# Minibinder variants against a YecA family protein

The target was a YecA family protein from Halomonadaceae.

Target sequence: MNDITADTPQPVPLLEDDRLDALFEFLDSERVSEEALDLFGAHGLLTALAISTVSHDRDERHALIFDTTPDFESNQQRQETLDALDALLTNAVEVFENGNIPDLPFDLEFEDSGEDDEEHPVRLWCAGFMEGVFLDEAAWFGAQEETAAELLLPFMTLSGLFDEEDPELAALGQQPTEATRLAGQLAELTLDLYLLQRAPVEKPTPAASKGKNPKGKSGSKGKSRGPGKRH

Starting binder sequence: PPPQRLDMDDFHEALRQLKALYDRRVEERGGPPDKEGMDELRRRFMASLEGSPLYHAGRIAYRFLFTMWILDELAAR

A model of the two together, with the target as the first chain:
């Protein structure tokens, strides 16, 4: 009947629903700093850290999420919360190592009023993801700057972080149809980024190193344009 | 020093300063920079932030600007 005709493997959840719910409620509570990430931001950040080739130890990851030490009600709440965050990262690494894509913890569709929904889970998730990218931006853009830029554009667009400086990007991310289309790409793009970060690096040539990635011709300055927007 | 998330007010300010330098260069040179011009812009911009609390945000602002510049290059092909 139904053979492997789930031709597209189902995305793999990074954490059980009950634990995601508990994290959501804790991170939305008065026990955390106002600067703490919410569940979607934390999930996005930890996904980026799983992709990154730069190590961030446990205390660093927790500090990035919480900002300041939460007011845990008990040692049990502390252990369950921290273990859930650690499991998110560990499970994301395993998903990527197996060549799979993560199941993202949100509805990907934007509705009629999507233009002013900064709190949409997709946007929060992409903002957290981009925070992870910013920690180690040089590594993410290594020798394969062109490919990295192409793969990161949907995350940047949906994050809303650049909207004040790039009105055309903001406009694209505010269109519900386009935002939904971009959101639908995110899970596959995380695997693409993971693989990009681990692609073999060519040694630079002594004369005109372009880093490790011979992305097209080394002078890809054809018709130079400024850092203007994507026109 | 412990890792910190990007301060978005610092990022916006750094990007405004960078775009001012970029626009001035475009006006002086009569067009957008090539890759070497972008490298020079980066060096000048980062030097202007040396010792500033904006230095980290400036690195990220330059990376964003450079990313958009690359994508404009691709679109021209």
């Amino acid at each position: 009947m139904n053979d492997i005709t789930a031709d597209t493997p189902q995305p793999v959840p990074l954490l059980e629903d009950d634990r995601l719910d508990a994290l959501f409620e804790f991170l939305d509570s008065e026990r955390v700093s106002e600067e703490a990430l919410d569940l979607f931001g934390a999930h996005g950040l930890l996904t980026a850290l799983a992709i990154s080739t730069v190590s961030h130890d446990r205390d660093e990851r927790h500090a990035l999420i919480f900002d300041t030490t939460p007011d845990f009600e008990s040692n049990q709440q502390r252990q369950e919360t921290l273990d859930a965050l650690d499991a998110l990262l560990t499970n994301a690494v395993e998903v990527f190592e197996n060549g799979n894509i993560p199941d993202l913890p949100f509805d990907l569709e934007f509705e009629d009023s999507g233009e002013d929904d900064e709190e949409h889970p997709v946007r929060l998730w992409c903002a957290g993801f981009m925070e992870g990218v910013f920690l180690d931006e040089a590594a993410w853009f290594g020798a394969q700057e062109e490919t990295a830029a192409e793969l990161l554009l949907p995350f940047m667009t949906l994050s809303g972080l650049f909207d004040e400086e790039d009105p055309e990007l903001a406009a694209l991310g505010q269109q519900p149809t386009e935002a939904t289309r971009l959101a639908g790409q995110l899970a596959e793009l995380t695997l693409d980024l993971y693989l990009l970060q681990r692609a073999p690096v060519e040694k630079p040539t002594p004369a005109a190193s372009k880093g490790k990635n011979p992305k097209g011709k080394s002078g890809s300055k054809g018709k130079s344009r400024g850092p203007g927007k994507r026109h | 020093p412990p890792p910190q998330r990007l301060d978005m007010d610092d990022f916006h300010e750094a990007l405004r300063q960078l775009k001012a330098l970029y626009d001035r260069r475009v006006e002086e040179r009569g067009g957008p920079p090539d890759k070497e011009g972008m490298d020079e812009l980066r060096r000048r911009f980062m030097a202007s932030l040396e010792g500033s609390p904006l230095y980290h945000a400036g690195r990220i602002a330059y990376r964003f600007l450079f990313t958009m510049w690359i994508l404009d290059e691709l679109a021209a092909r």

All structures were computer models, and their binding outcomes were predicted rather than measured.

Trial 1. The binder mutation A76S ranked about level with the starting design. Although the binder shifted on the target, neither alanine nor serine made a lasting contact from this position at the end of helix 3. The start remained the running best.

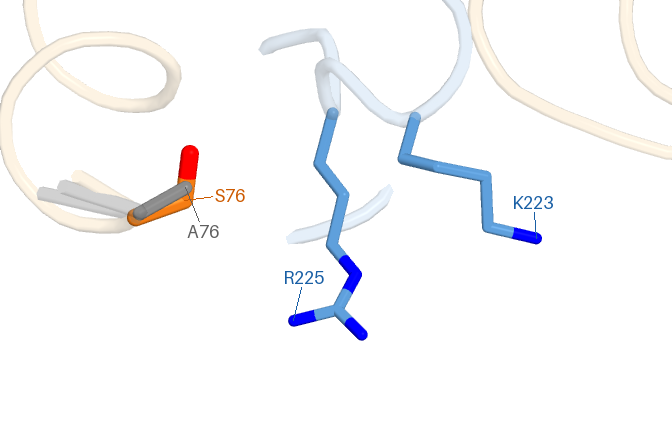
A76S near target K223 and R225, with the old side chain in gray, the new one in orange and target residues in blue. Here and below, any dashes link polar atoms that lie close in one sampled model; a bond that most other predictions lack is treated as absent in the text.

Trial 2. L6E was predicted to weaken binding greatly. In the binder's N-terminal loop, L6 had rested against target F134 and hydrogen-bonded through its backbone to target E131. The variant could not be placed reliably, perhaps because glutamate removed a hydrophobic contact and brought a negative charge near E131.

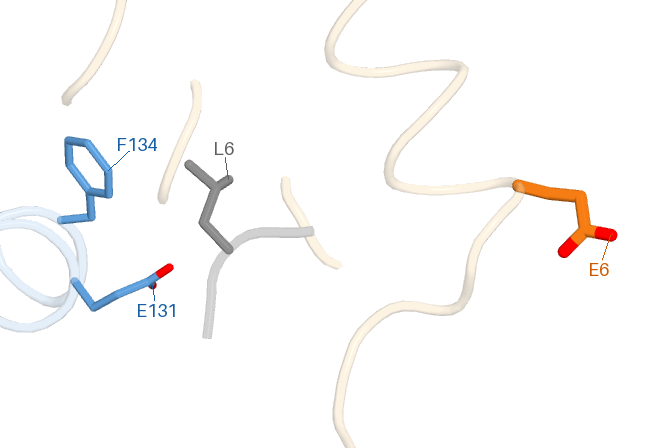
L6E laid onto the earlier design's pose, with target E131 and F134.

Trial 3. D72P left predicted binding about unchanged. Neither residue at this helix 3 position held a steady contact with the target. Proline tends to disrupt helices, and the binder did adopt a different pose, but the start stayed the running best.

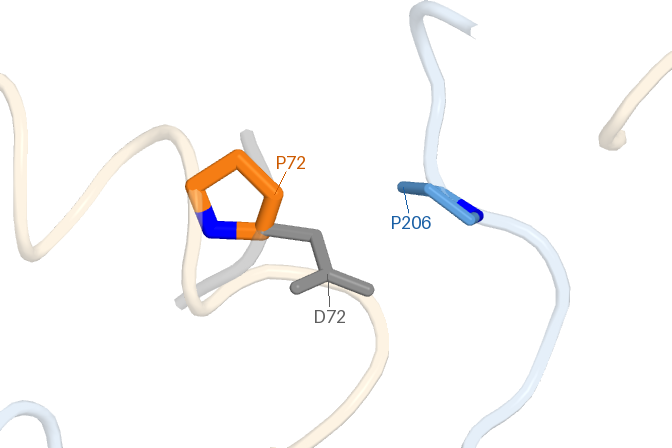
D72P near target P206, with the old binder laid onto the new pose.

Trial 4. L71F came out far behind in the prediction. The leucine in helix 3 had fitted against target A149, E150 and L153, whereas the variant had no dependable pose. A larger, rigid ring may have been hard to accommodate against that target helix.

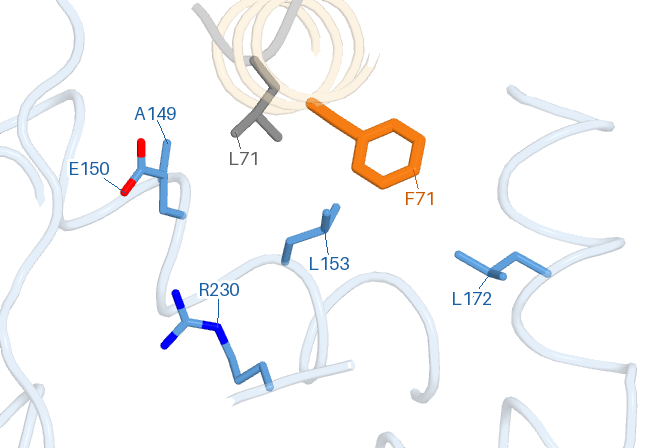
L71F with target A149, E150, L153 and L172.

Trial 5. With H12Y in helix 1, the design was about as likely to bind, by the model. Histidine had touched target E164 and E165 and hydrogen-bonded to the latter. In a shifted pose, tyrosine still touched E165 but bonded to the backbone of target L161. One hydrogen bond may have compensated for the other, and the mutation was not kept.

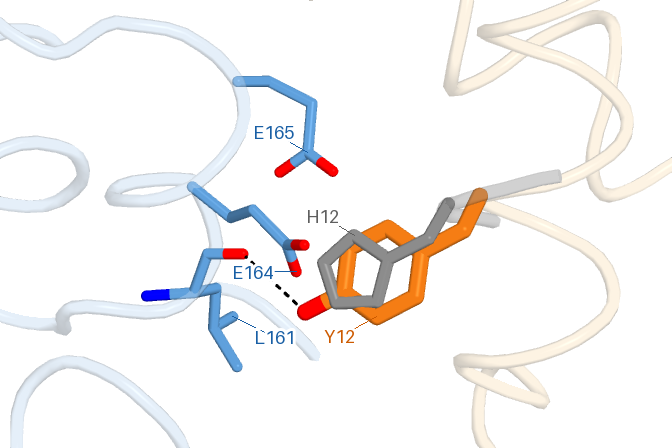
H12Y with target L161, E164 and E165.

Trial 6. The L6S variant was expected to be a much weaker binder than the start. As with glutamate, no reliable placement emerged. Since serine is uncharged, the loss of leucine's hydrophobic contact with target F134 offered a better explanation for both results than charge repulsion alone.

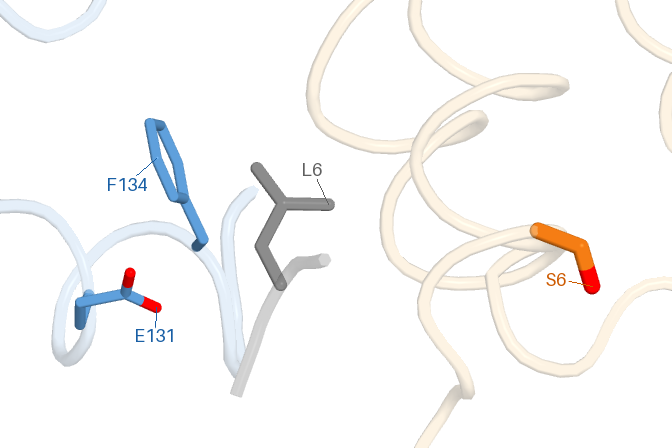
L6S laid onto the earlier design's pose, with target E131 and F134.

Trial 7. R5A ranked worse than the start. From the N-terminal loop, arginine had hydrogen-bonded to the backbones of target E35 and L64 and lain against target L37 and E131. Alanine kept none of this, the binder shifted, and the neighboring binder L6 lost its backbone bond to E131. The long side chain probably helped hold the loop in place.

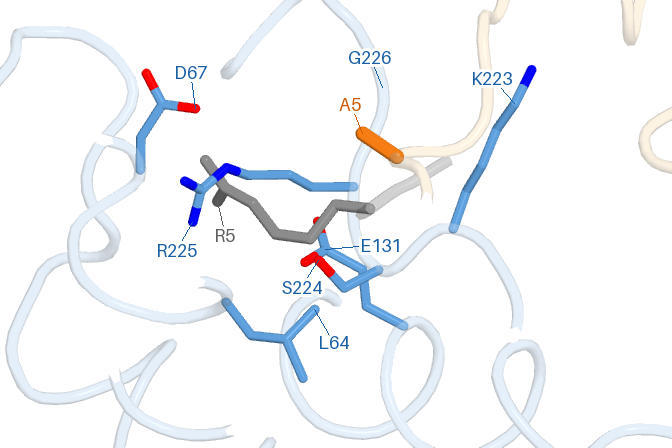
R5A with target residues including L64, D67 and E131.

Trial 8. I60V was predicted to strengthen binding and became the running best. Isoleucine in helix 3 had touched target F134 and E137, while the shorter valine touched only F134. As the pose adjusted, binder K35 gained a salt bridge with target E145 and binder R59 settled against E137, although binder I70 and L71 lost contact with target E145 and E150, respectively. Trimming the side chain may have let the helix sit more comfortably.

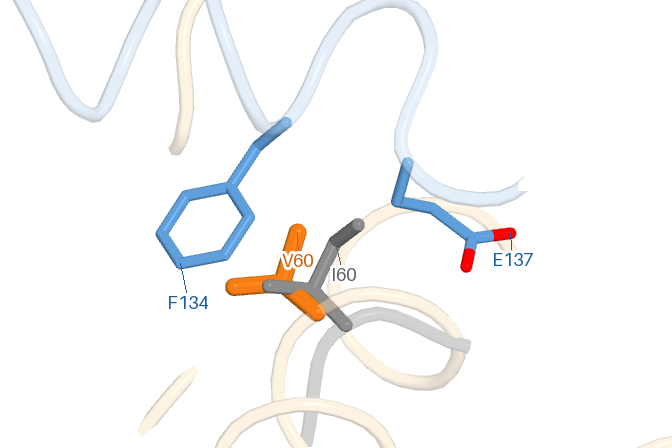
I60V with target F134 and E137.

Trial 9. Adding F11Y to the I60V design put it far behind in the prediction. Both rings reached from helix 1 to target F162, so the contacts did not explain the drop. One possibility was that the added hydroxyl sat poorly in hydrophobic surroundings.

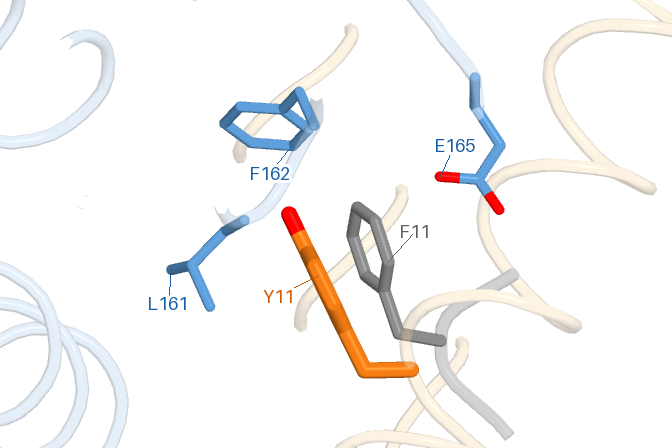
F11Y with target L161, F162 and E165.

Trial 10. F66Y came out ahead in the prediction and joined I60V in the running best. The helix 3 ring still lay against target E145, and its new hydroxyl also hydrogen-bonded to that residue, a plausible source of the gain. Among other changes, binder F64 and T67 picked up target M156 and F141, respectively, and binder R5 formed a salt bridge with target E131, while binder K35 lost its bridge to E145.

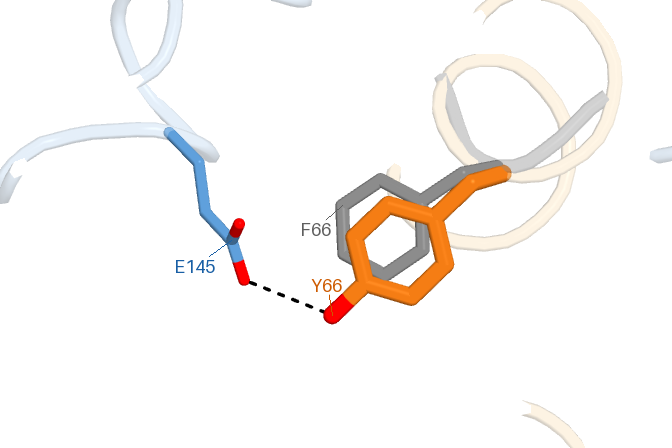
F66Y with target E145, the old binder laid onto the new pose.

Trial 11. F64L made the running best much less likely to bind, by the model. This helix 3 phenylalanine had contacted target M156, F162, D166 and L169. Leucine kept M156 and F162 and reached target F134, but gave up the others. The binder shifted, and its F11 lost hold of F162, suggesting that the larger ring had also supported the packing nearby.

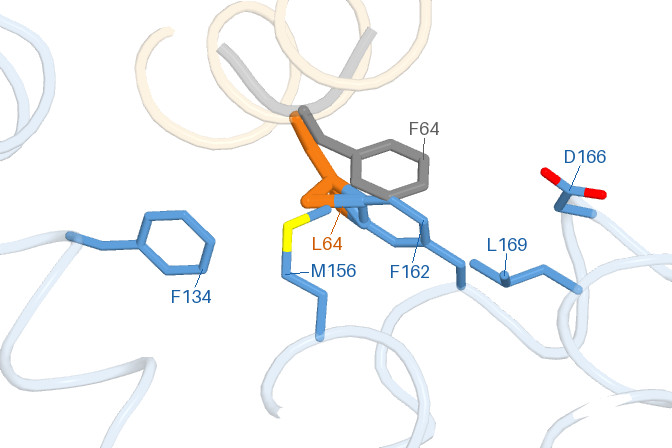
F64L with target F134, M156, F162, D166 and L169.

Trial 12. D72A ranked far worse than the running best. Neither aspartate nor alanine engaged the target consistently, so the contacts left this result unexplained. Nor was aspartate clearly required, since proline had been tolerated here in the starting design.

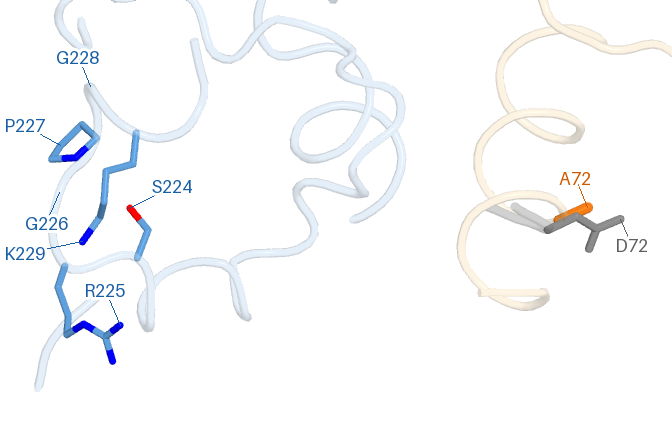
D72A with the target stretch from S224 to K229.

Trial 13. D72R finished roughly even with the running best in the prediction. Arginine made a salt bridge with target D166, where aspartate had lacked a partner, but the bridge between binder R5 and target E131 disappeared. The gain and loss may have offset each other, and D72 was retained.

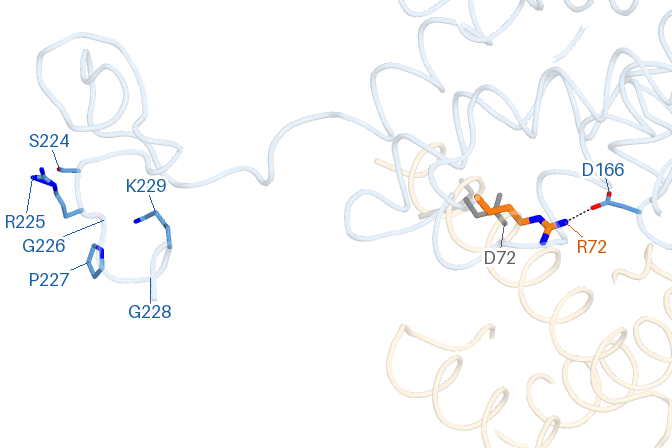
D72R with target D166 and the stretch from S224 to K229.

Trial 14. L71F, now tried alongside the retained V60 and Y66, was predicted to weaken binding. The ring touched target L153 but lost leucine's contacts with target A149 and E150. The binder moved, separating its F64 from target M156 and breaking the bond from its Y66 to target E145, though salt bridges formed elsewhere. Together with trial 4, this suggested that leucine's shape suited the site better.

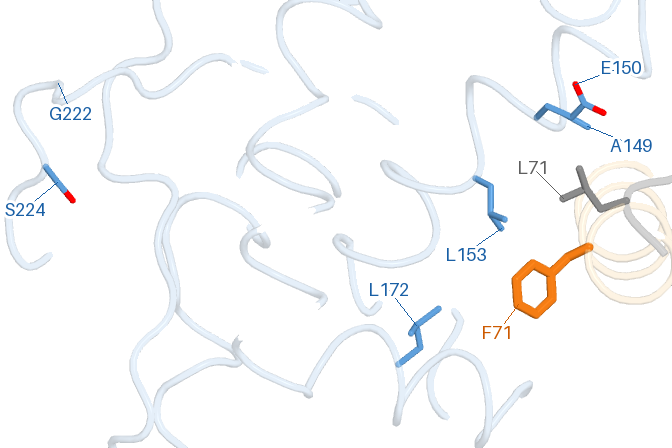
L71F in the V60 and Y66 background, with target A149, E150, L153 and L172.

Trial 15. The R63F variant was expected to be a much stronger binder and became the running best. Arginine in helix 3 had lain against target E137 and F141. Phenylalanine kept those contacts and reached target M130, V133, F134, L152 and M156, apparently filling a hydrophobic pocket that suited a charged side chain poorly. Elsewhere, binder H12 gained a hydrogen bond to target E164 and binder K19 a salt bridge with target E165, while some other contacts lapsed.

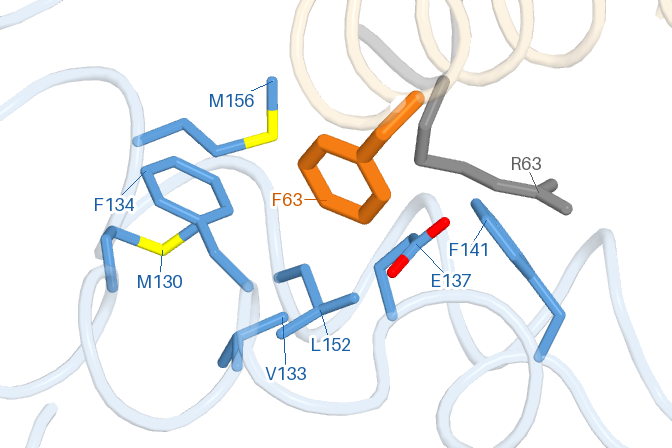
R63F with target M130, V133, F134, E137, F141, L152 and M156.

Trial 16. H56Y made little difference to predicted binding and was not carried forward. Histidine and tyrosine both leaned on target F134 from helix 3, so the larger ring seemed to add nothing useful.

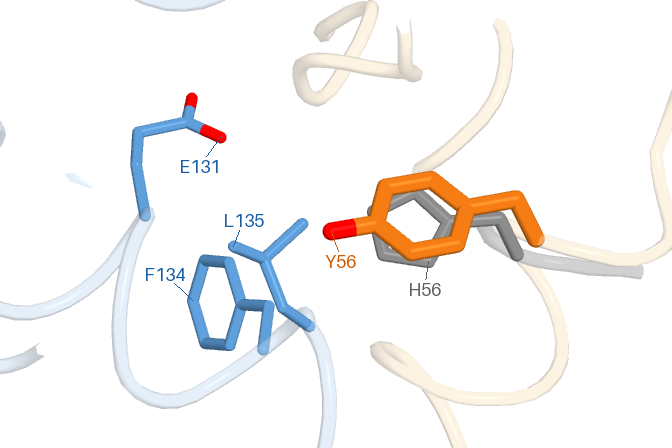
H56Y with target E131, F134 and L135.

Trial 17. F63Y fell far behind the running best in the prediction. Tyrosine stayed against target F134, E137 and F141 and touched target A138, but lost M130, V133, L152 and M156 of the pocket. Binder L6 also parted from F134. The cost of burying a hydroxyl among nonpolar side chains probably kept the ring from seating fully.

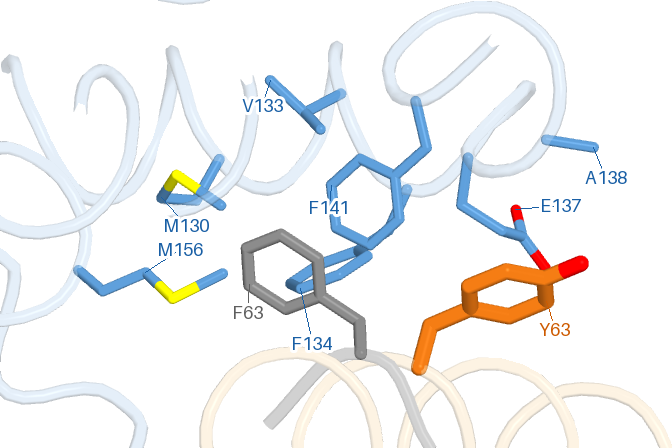
F63Y with target M130, V133, F134, E137, A138, F141 and M156.

The best design overall came from trial 15. It carried I60V, R63F and F66Y, ranked far better than the start, and had a confidently predicted interface.

Final binder sequence: PPPQRLDMDDFHEALRQLKALYDRRVEERGGPPDKEGMDELRRRFMASLEGSPLYHAGRVAYFFLYTMWILDELAAR

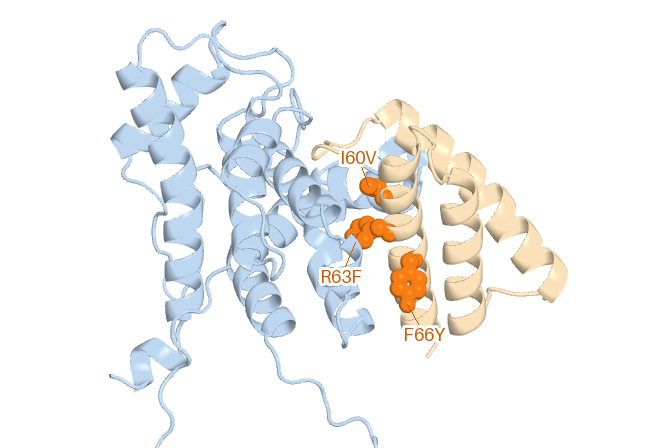
The final complex, with the target in pale blue, the binder in pale orange and side chains that differ from the start as orange spheres.

Against this target, the predictions favored a closely fitted hydrophobic face on binder helix 3. Its center was phenylalanine at 63, in the pocket lined by target M130, V133, F134, F141, L152 and M156. Around it they preferred phenylalanine over leucine at 64, valine over isoleucine at 60, and leucine over phenylalanine at 71, so fit appeared to matter more than bulk. Outside that helix, they favored keeping binder F11 against target F162, binder L6 against target F134, and binder R5 bonded to the target backbone.

The predictions argued against polar or charged replacements at binder position 6 and against cutting 5 or 72 back to alanine, the latter for no evident reason. Tyrosine was favored at 66, where its hydroxyl could bond to target E145, but strongly disfavored at 11 and 63, where the modelled interface called for a plain nonpolar ring.